# Side-chain substitutions in a nanobody against an HTH myb-type domain-containing protein

The target is an HTH myb-type domain-containing protein from Glomeraceae.

Target sequence, possibly a single domain: MKKKFSPVVDSIIKRGMSKGDHQPRRFARISKCLPQYNPKQIRNRWREKLDPNLCHDPLSEREKQFIIQWISISKMKQKNDRISWVCLRHDLKTKFYITRPENVLKNYWYSRQRRLGEPAREGPSNKPAIPYLLNY

Starting nanobody and first reference, numbered sequentially rather than by an antibody scheme: QLQLVESGGGLVQPGGSLRLSCEASGFTVDLYLMAWYRQAPGKQRELVAFIFVVHPINYADSVKGRFTISRDNAKNTVYLQMNSLRPEDTAIYYCAKITLYSPDNANVYWGKGTPVTVSS

Computed backbone of the complex, before any changes:
Amino acid sequence: MKKKFSPVVDSIIKRGMSKGDHQPRRFARISKCLPQYNPKQIRNRWREKLDPNLCHDPLSEREKQFIIQWISISKMKQKNDRISWVCLRHDLKTKFYITRPENVLKNYWYSRQRRLGEPAREGPSNKPAIPYLLNY
Amino acid sequence: QLQLVESGGGLVQPGGSLRLSCEASGFTVDLYLMAWYRQAPGKQRELVAFIFVVHPINYADSVKGRFTISRDNAKNTVYLQMNSLRPEDTAIYYCAKITLYSPDNANVYWGKGTPVTVSS
Repeated sequence: MKKKFSPVVDSIIKRGMSKGDHQPRRFARISKCLPQYNPKQIRNRWREKLDPNLCHDPLSEREKQFIIQWISISKMKQKNDRISWVCLRHDLKTKFYITRPENVLKNYWYSRQRRLGEPAREGPSNKPAIPYLLNY
Repeated sequence: QLQLVESGGGLVQPGGSLRLSCEASGFTVDLYLMAWYRQAPGKQRELVAFIFVVHPINYADSVKGRFTISRDNAKNTVYLQMNSLRPEDTAIYYCAKITLYSPDNANVYWGKGTPVTVSS
């Protein structure tokens, strides 16, 4: 269920975040001024849309290459298929000094995977050499 | 075009040191997974070390504590510092650029290799 935020609601969130207080308490206080939104929804709106430190420009080619390498290496190191978007966002900020909304990173990856489909590199039975290339 | 030029191999006595260099052109080493591999006669090519920007550096168990991979982004060069060399380190050492498209799909561009011989 997607929640719609109006410019008036966004202004209230931005004003509430400009006060110097504990971040968790700030979202709870803002939620009291916006009874249709819980603190988690307000935090998510801030982190994805409203934070002035966010970069909303298109992803650069260098960022795209970084995302592809990062996800691929992380999946090879991890047993599961889950991608930590929080960790990717953090590491991308460390490398490029740019803070991106997590949804921008997620949408780029899955849109790319849909567009490319499955690159049928090899037969499946002898698996690509990636685990053996990296000693996994 | 894309090129990997290894250098720094040679003959060295056991306990000695060598520094291998891999100068890249046509791409930026700090955006890709860069690795050193080695192949001894009659054996399969094996990973020695790899480096990617924010991920921990990885080493094969047989070289850990003796070898160090590093990069110099200004020179677009990757290094392998090899210390406390042993005869079993004798091999042709290959620089590699590994482009991962997914966890199961990669392309590897190999350098031509630089021979290292550790012998009394």

All structures here are computed, and every effect on binding is a prediction that no experiment has tested.

## 1. What happens with serine in place of His55 and arginine in place of Ala106?

The binder's His55, in CDR2, lies against target Trp70 and Ile73 and hydrogen-bonds to Ser74. Its Ala106, in CDR3, only grazes target Ile130.

This mutant is less likely to bind, by the model, so the reference stands. Its placement on the target is too uncertain to assign new contacts. Losing the histidine ring could matter, as could adding a bulky charge near a nonpolar residue, but the effects cannot be separated.

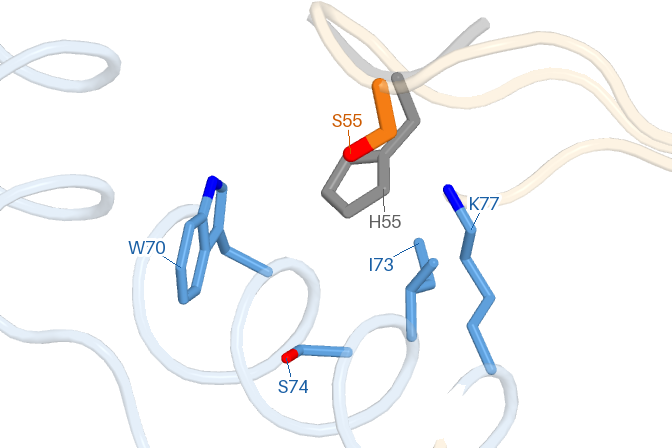
Serine (orange) in place of His55 (gray), with target Trp70, Ile73, Ser74 and Lys77 in blue. The close-ups each come from a single predicted structure, whose polar contacts are dashed; the text goes by what most predictions agree on, which may be fewer bonds.

## 2. How does serine in place of Leu100 fare?

Leu100, in the binder's CDR3, nestles among target Ser72, Ile73, Met76 and Ile130, while its backbone hydrogen-bonds to target Gln69.

The substitution is predicted to be damaging and is dropped. No reliable bound arrangement emerges. A small, polar serine probably cannot cover the largely hydrophobic patch that leucine buries.

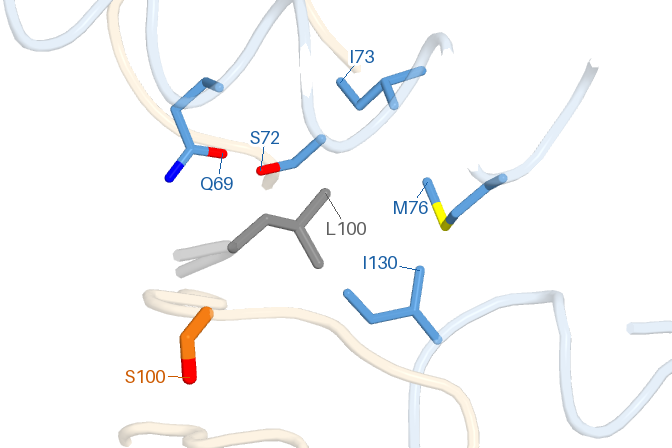
Serine in place of Leu100, with target Gln69, Ser72, Ile73, Met76 and Ile130.

## 3. What does asparagine in place of Pro103 do?

Farther along CDR3, Pro103 rests against target Ser72 and Lys75.

Asparagine is predicted to be tolerated, with no clear gain, and the reference keeps proline. The new residue makes no lasting contact with the target, which suggests that the proline's packing contributes little.

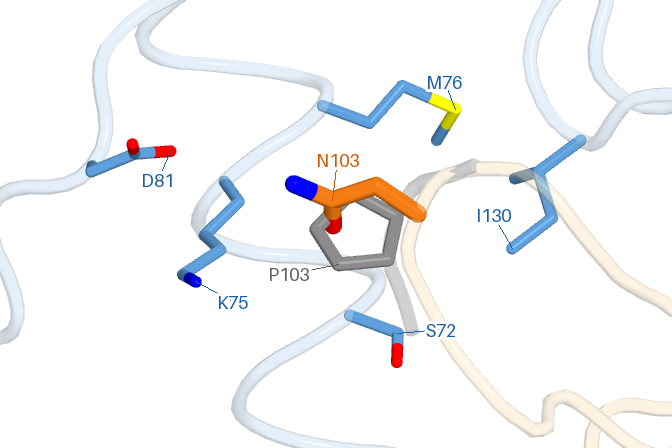
Asparagine in place of Pro103, with target Ser72, Lys75 and Met76.

## 4. What comes of aspartate in place of Thr28 and glutamine in place of Tyr101?

Thr28, in CDR1, has no consistent partner on the target. Tyr101, in CDR3, hydrogen-bonds through its backbone to target Arg112.

By the model, this mutant is more likely to bind, and it becomes the reference. Binder Asp28 forms a salt bridge with target Arg62, while binder Gln101 keeps the backbone bond to Arg112 and adds a side-chain hydrogen bond. Elsewhere, binder Leu47 gains a backbone bond with target Leu134, and binder Ile98 meets target Leu133. Both new side chains offer oxygen atoms to an arginine, a plausible benefit, though neither can be credited alone.

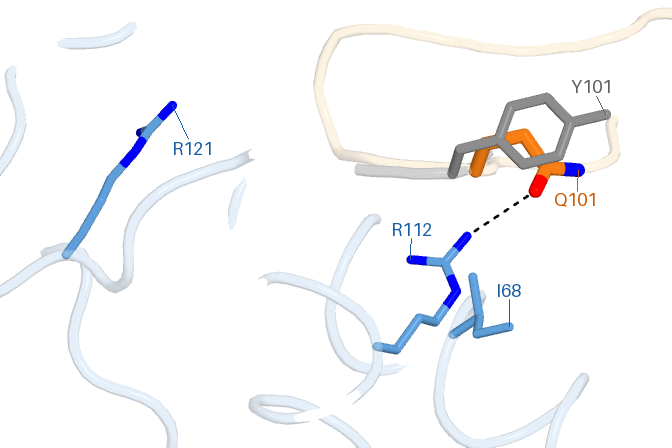
Glutamine in place of Tyr101, with target Ile68, Arg112 and Arg121.

## 5. What is the effect of tryptophan in place of Asp28 and valine in place of His55?

Binder Asp28 pairs with the positive charge of target Arg62. Binder His55 touches target Trp70 and Ile73 and now hydrogen-bonds to the Trp70 backbone.

Together the substitutions are predicted to be damaging, and neither is kept. Tryptophan lies against Arg62 but cannot form a salt bridge. Valine contacts target Ile73 and Lys77 without the histidine's hydrogen bond. Trading polar interactions for packing may explain the decline, although the share of each position is unknown.

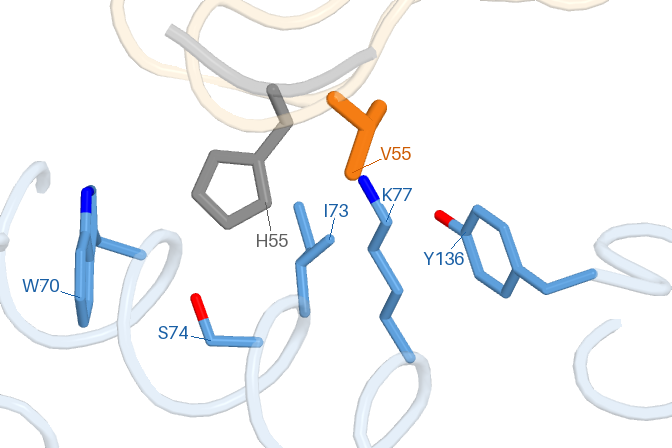
Valine in place of His55, with target Trp70, Ile73, Ser74 and Lys77.

## 6. How does asparagine in place of Thr99 compare?

Thr99, in CDR3, makes only glancing contact with target Gln65 and Gln69.

This substitution is predicted to be advantageous and is carried forward. Asn99 hydrogen-bonds to both glutamines, and the backbone of binder Leu31 gains a bond to target Gln65. The glutamines sit about a helical turn apart. Asparagine's amide, which reaches farther than threonine's hydroxyl and can both donate and accept hydrogen bonds, seems well suited to bridging them.

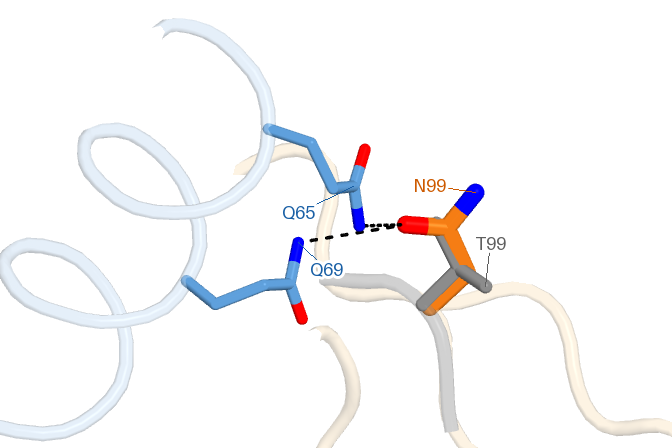
Asparagine in place of Thr99, with target Gln65 and Gln69.

## 7. What happens with isoleucine in place of Val108?

Near the end of CDR3, Val108 leans on target Tyr136.

The mutant is about as likely to bind as the reference, by the model, so valine stays. Isoleucine settles against target Leu133 instead. One hydrophobic contact apparently replaces another of similar value.

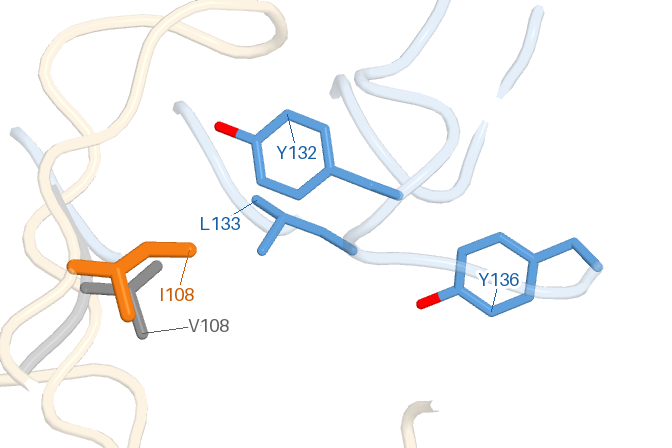
Isoleucine in place of Val108, with target Tyr132, Leu133 and Tyr136.

## 8. What does serine in place of Val54 do?

Val54, in CDR2, sits against target Asp91.

With serine, the nanobody is more likely to bind, by the model, and this mutant is the new reference. Ser54 itself has no persistent target contact. Binder Asp28 gains a salt bridge with target Lys95, and binder Ile57 meets target Ile73 and Lys77, while binder His55 lets go of target Trp70 and Ile73. The benefit may come from removing a nonpolar group beside a charged aspartate, or from letting the loop settle differently.

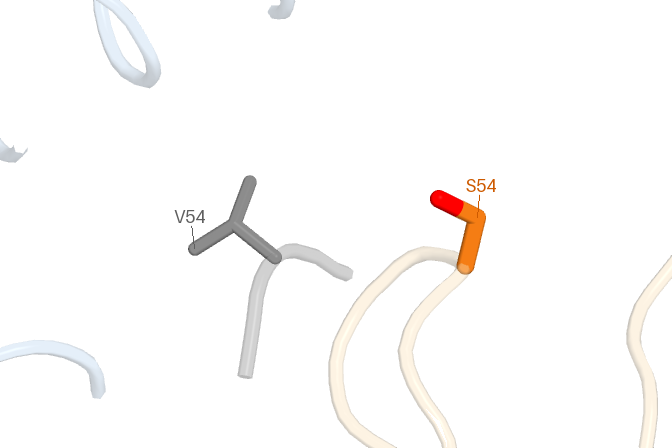
Serine in place of Val54, with the old binder superimposed on the new pose.

## 9. What comes of aspartate in place of Leu31 and asparagine in place of Leu100?

Leu31, in CDR1, contacts target Arg62 and Phe66, with a backbone hydrogen bond to Gln65. Binder Leu100 covers target Ser72 and Ile73, with a backbone bond to Gln69.

The pair is predicted to be severely damaging and is discarded. The binder shifts, and Asp31 forms salt bridges with target Arg62 and Lys95 while binder Asp28 loses its own. Asn100 merely brushes the target helix from Gln65 to Ser72. The mutant seems to relocate existing charge pairs while giving up hydrophobic packing at both positions.

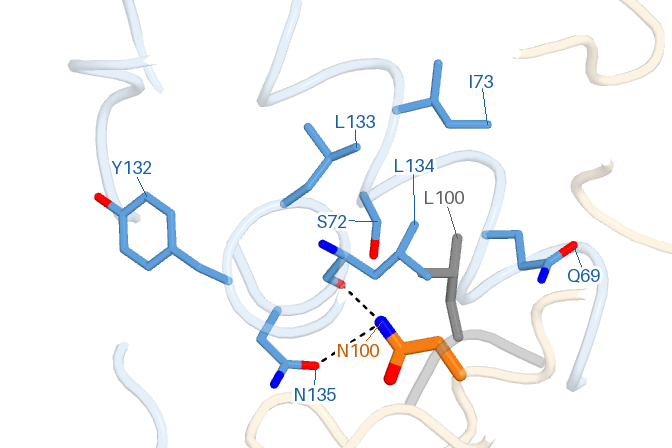
Asparagine in place of Leu100, with target Gln69, Ser72, Ile73 and Leu133.

## 10. How do isoleucine in place of Leu33 and valine in place of Leu100 fare?

Leu33, in CDR1, touches target Ile73. Binder Leu100 shares that partner, alongside its contacts with target Ser72 and Gln69.

By the model, this mutant is far less likely to bind, and both leucines stay. In a shifted pose, Ile33 still touches Ile73 and also reaches target Leu134. Val100 lies against target Gln69 and Ile130, without the backbone bond or the contact with Ile73. Both replacements are hydrophobic but branch closer to the backbone than leucine, so shape probably matters, at either position or both.

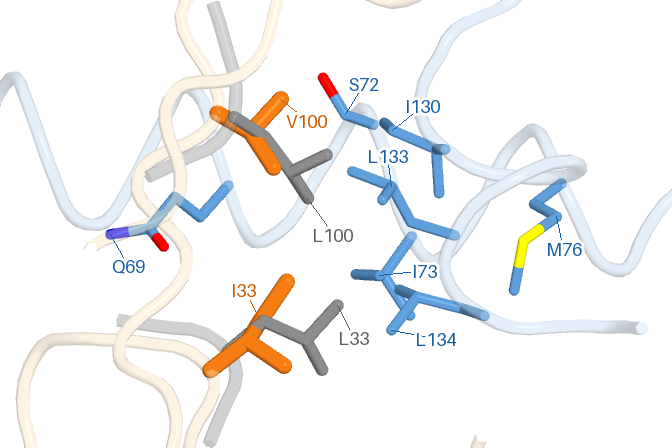
Valine in place of Leu100 and isoleucine in place of Leu33, with target Gln69, Ile73, Ile130 and Leu134.

## 11. What is the effect of isoleucine in place of Phe50?

The ring of Phe50, in CDR2, presses against target Leu133.

Isoleucine is predicted to be damaging, leaving the reference unchanged. It finds no stable partner, the binder moves, and binder Leu31 loses contact with target Phe66. The smaller side chain likely cannot span the gap that the ring fills.

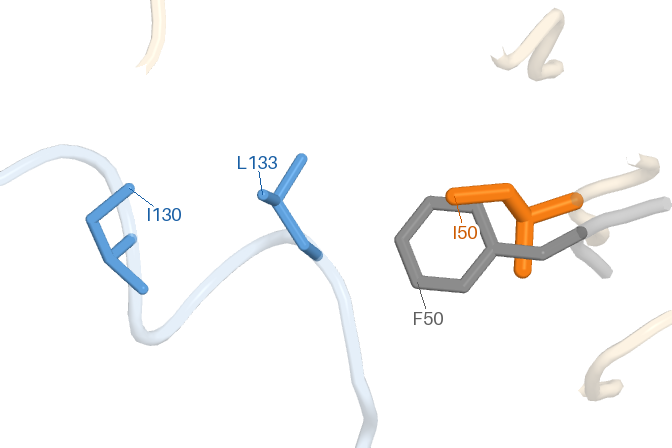
Isoleucine in place of Phe50, with target Ile130 and Leu133.

## 12. What happens with arginine in place of Tyr32?

Tyr32, in CDR1, lies alongside target Gln65.

The mutant is much less likely to bind, by the model, and is set aside. Arg32 still touches Gln65, but the pose changes. Binder Leu31 loses its backbone bond to Gln65, and binder Phe50 leaves target Leu133. Other contacts form, so the contacts alone do not explain the size of the drop. A flexible, positive side chain may be a poor replacement for a flat ring in a loop facing target Arg62 and Lys95.

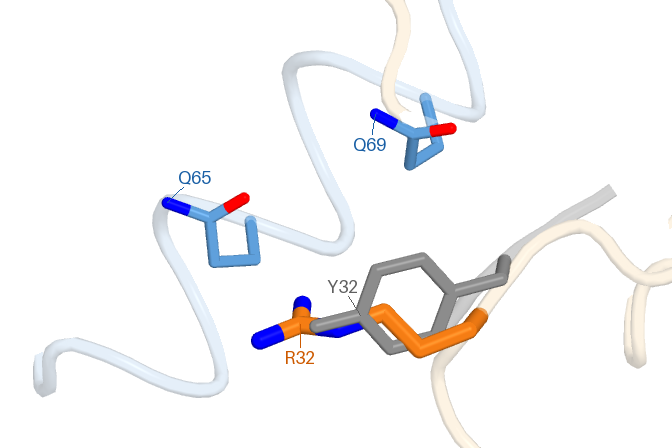
Arginine in place of Tyr32, with target Gln65 and Gln69.

## 13. How does glutamate in place of Asp28 compare?

Binder Asp28 forms salt bridges with target Arg62 and Lys95.

The longer acid is predicted to be tolerated but brings no advantage, so aspartate remains. Glu28 pairs with Arg62 only. Meanwhile, binder His55 returns to target Trp70, and binder Ile57 leaves target Ile73 and Lys77. A negative charge near Arg62 may matter more than the exact length of the side chain.

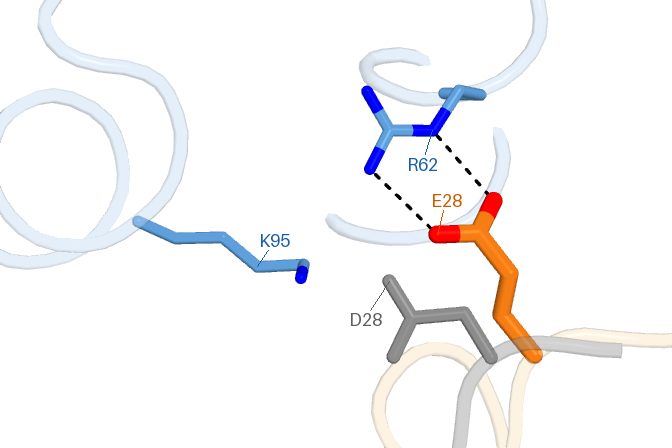
Glutamate in place of Asp28, with target Arg62 and Lys95.

## 14. What does methionine in place of Phe52 do?

Phe52, in CDR2, fits against a helix face formed by target Phe66, Gln69, Trp70 and Ile73.

Methionine leaves the nanobody less likely to bind, by the model, and is not adopted. Of those partners it retains only Ile73, and the binder shifts. A flexible, unbranched chain probably cannot cover this partly aromatic surface as a broad ring does.

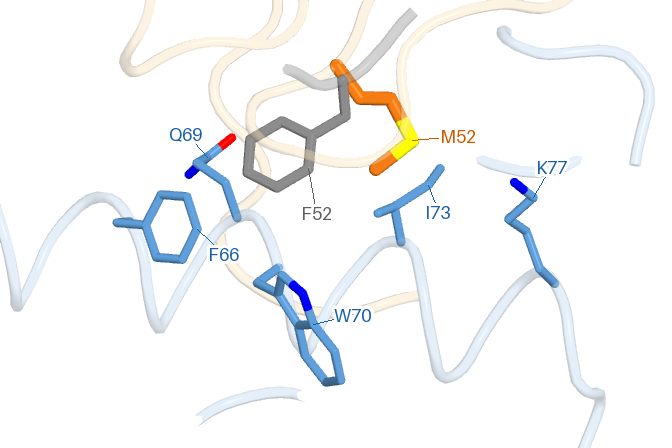
Methionine in place of Phe52, with target Phe66, Gln69, Trp70 and Ile73.

## 15. How does threonine in place of Pro103 fare?

In the current reference, binder Pro103 contacts target Ser72 and Lys75, and its backbone hydrogen-bonds to target Tyr132.

The mutant is neither clearly more nor less likely to bind, by the model, and proline is retained. Thr103 only skims target Ile130. As the pose shifts, binder Leu33 and Phe50 meet target Leu134, perhaps offsetting the lost contacts. As with asparagine here, the proline appears dispensable.

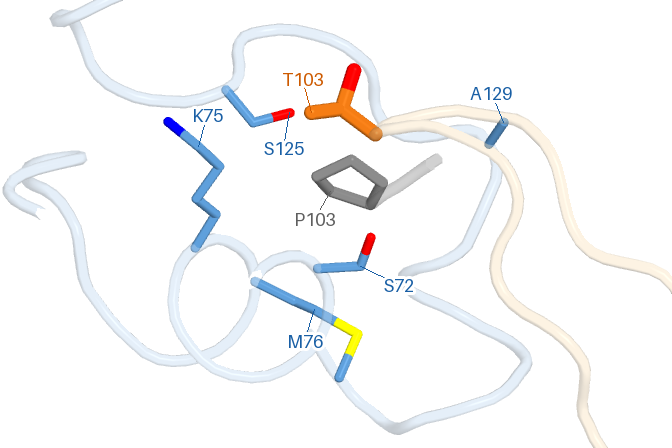
Threonine in place of Pro103, with target Ser72, Lys75 and Met76.

## 16. What comes of histidine in place of Leu100?

Binder Leu100 rests on target Ser72 and Ile73 and bonds through its backbone to Gln69.

Histidine is predicted to be damaging, and the reference holds. In a shifted pose, His100 keeps the backbone bond and the Ser72 contact but loses Ile73. The polar ring probably fits this patch less well than leucine. The asparagine and valine mutants also lose Ile73 at this position, which suggests that the contact matters.

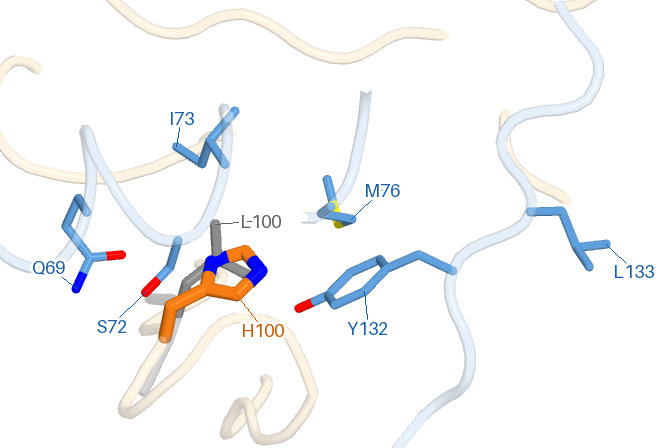
Histidine in place of Leu100, with target Gln69, Ser72, Ile73 and Met76.

## The resulting design

The best design overall is mutant 8, which carries aspartate in place of Thr28, serine in place of Val54, asparagine in place of Thr99 and glutamine in place of Tyr101. By the model, it is far more likely to bind than the starting nanobody, and its interface is predicted with confidence.

Its sequence: QLQLVESGGGLVQPGGSLRLSCEASGFDVDLYLMAWYRQAPGKQRELVAFIFVSHPINYADSVKGRFTISRDNAKNTVYLQMNSLRPEDTAIYYCAKINLQSPDNANVYWGKGTPVTVSS

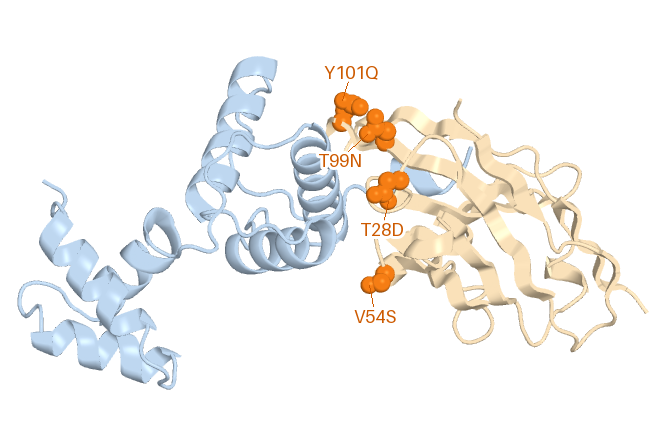
The whole final complex, with the target in pale blue, the binder in pale orange and the side chains that differ from the start as orange spheres.

## What this target wants from a binder

The predictions favor closely fitted hydrophobic side chains: the binder's Leu100 against target Ser72 and Ile73, its Phe52 across the helix face from Phe66 to Ile73, and its Phe50 against target Leu133. Single substitutions at each are predicted to be damaging. Framework residues Tyr37, Arg45, Leu47 and Trp110 also hold the target's tail from Leu133 to Tyr136, although no mutant tests them.

Around this core, the model favors asparagine at binder position 99 to bridge target Gln65 and Gln69, and serine over valine at position 54. An acid at binder position 28, facing target Arg62, and glutamine at 101, near target Arg112, are favored as a pair. Binder positions 103 and 108 accept the alternatives tried.

The predictions argue against polar or shorter side chains at binder position 100, against trading the rings at 50 and 52 for nonaromatic chains, and strongly against arginine at 32. They also suggest caution about adding a charge that only takes over a neighbor's salt bridges at the expense of hydrophobic packing.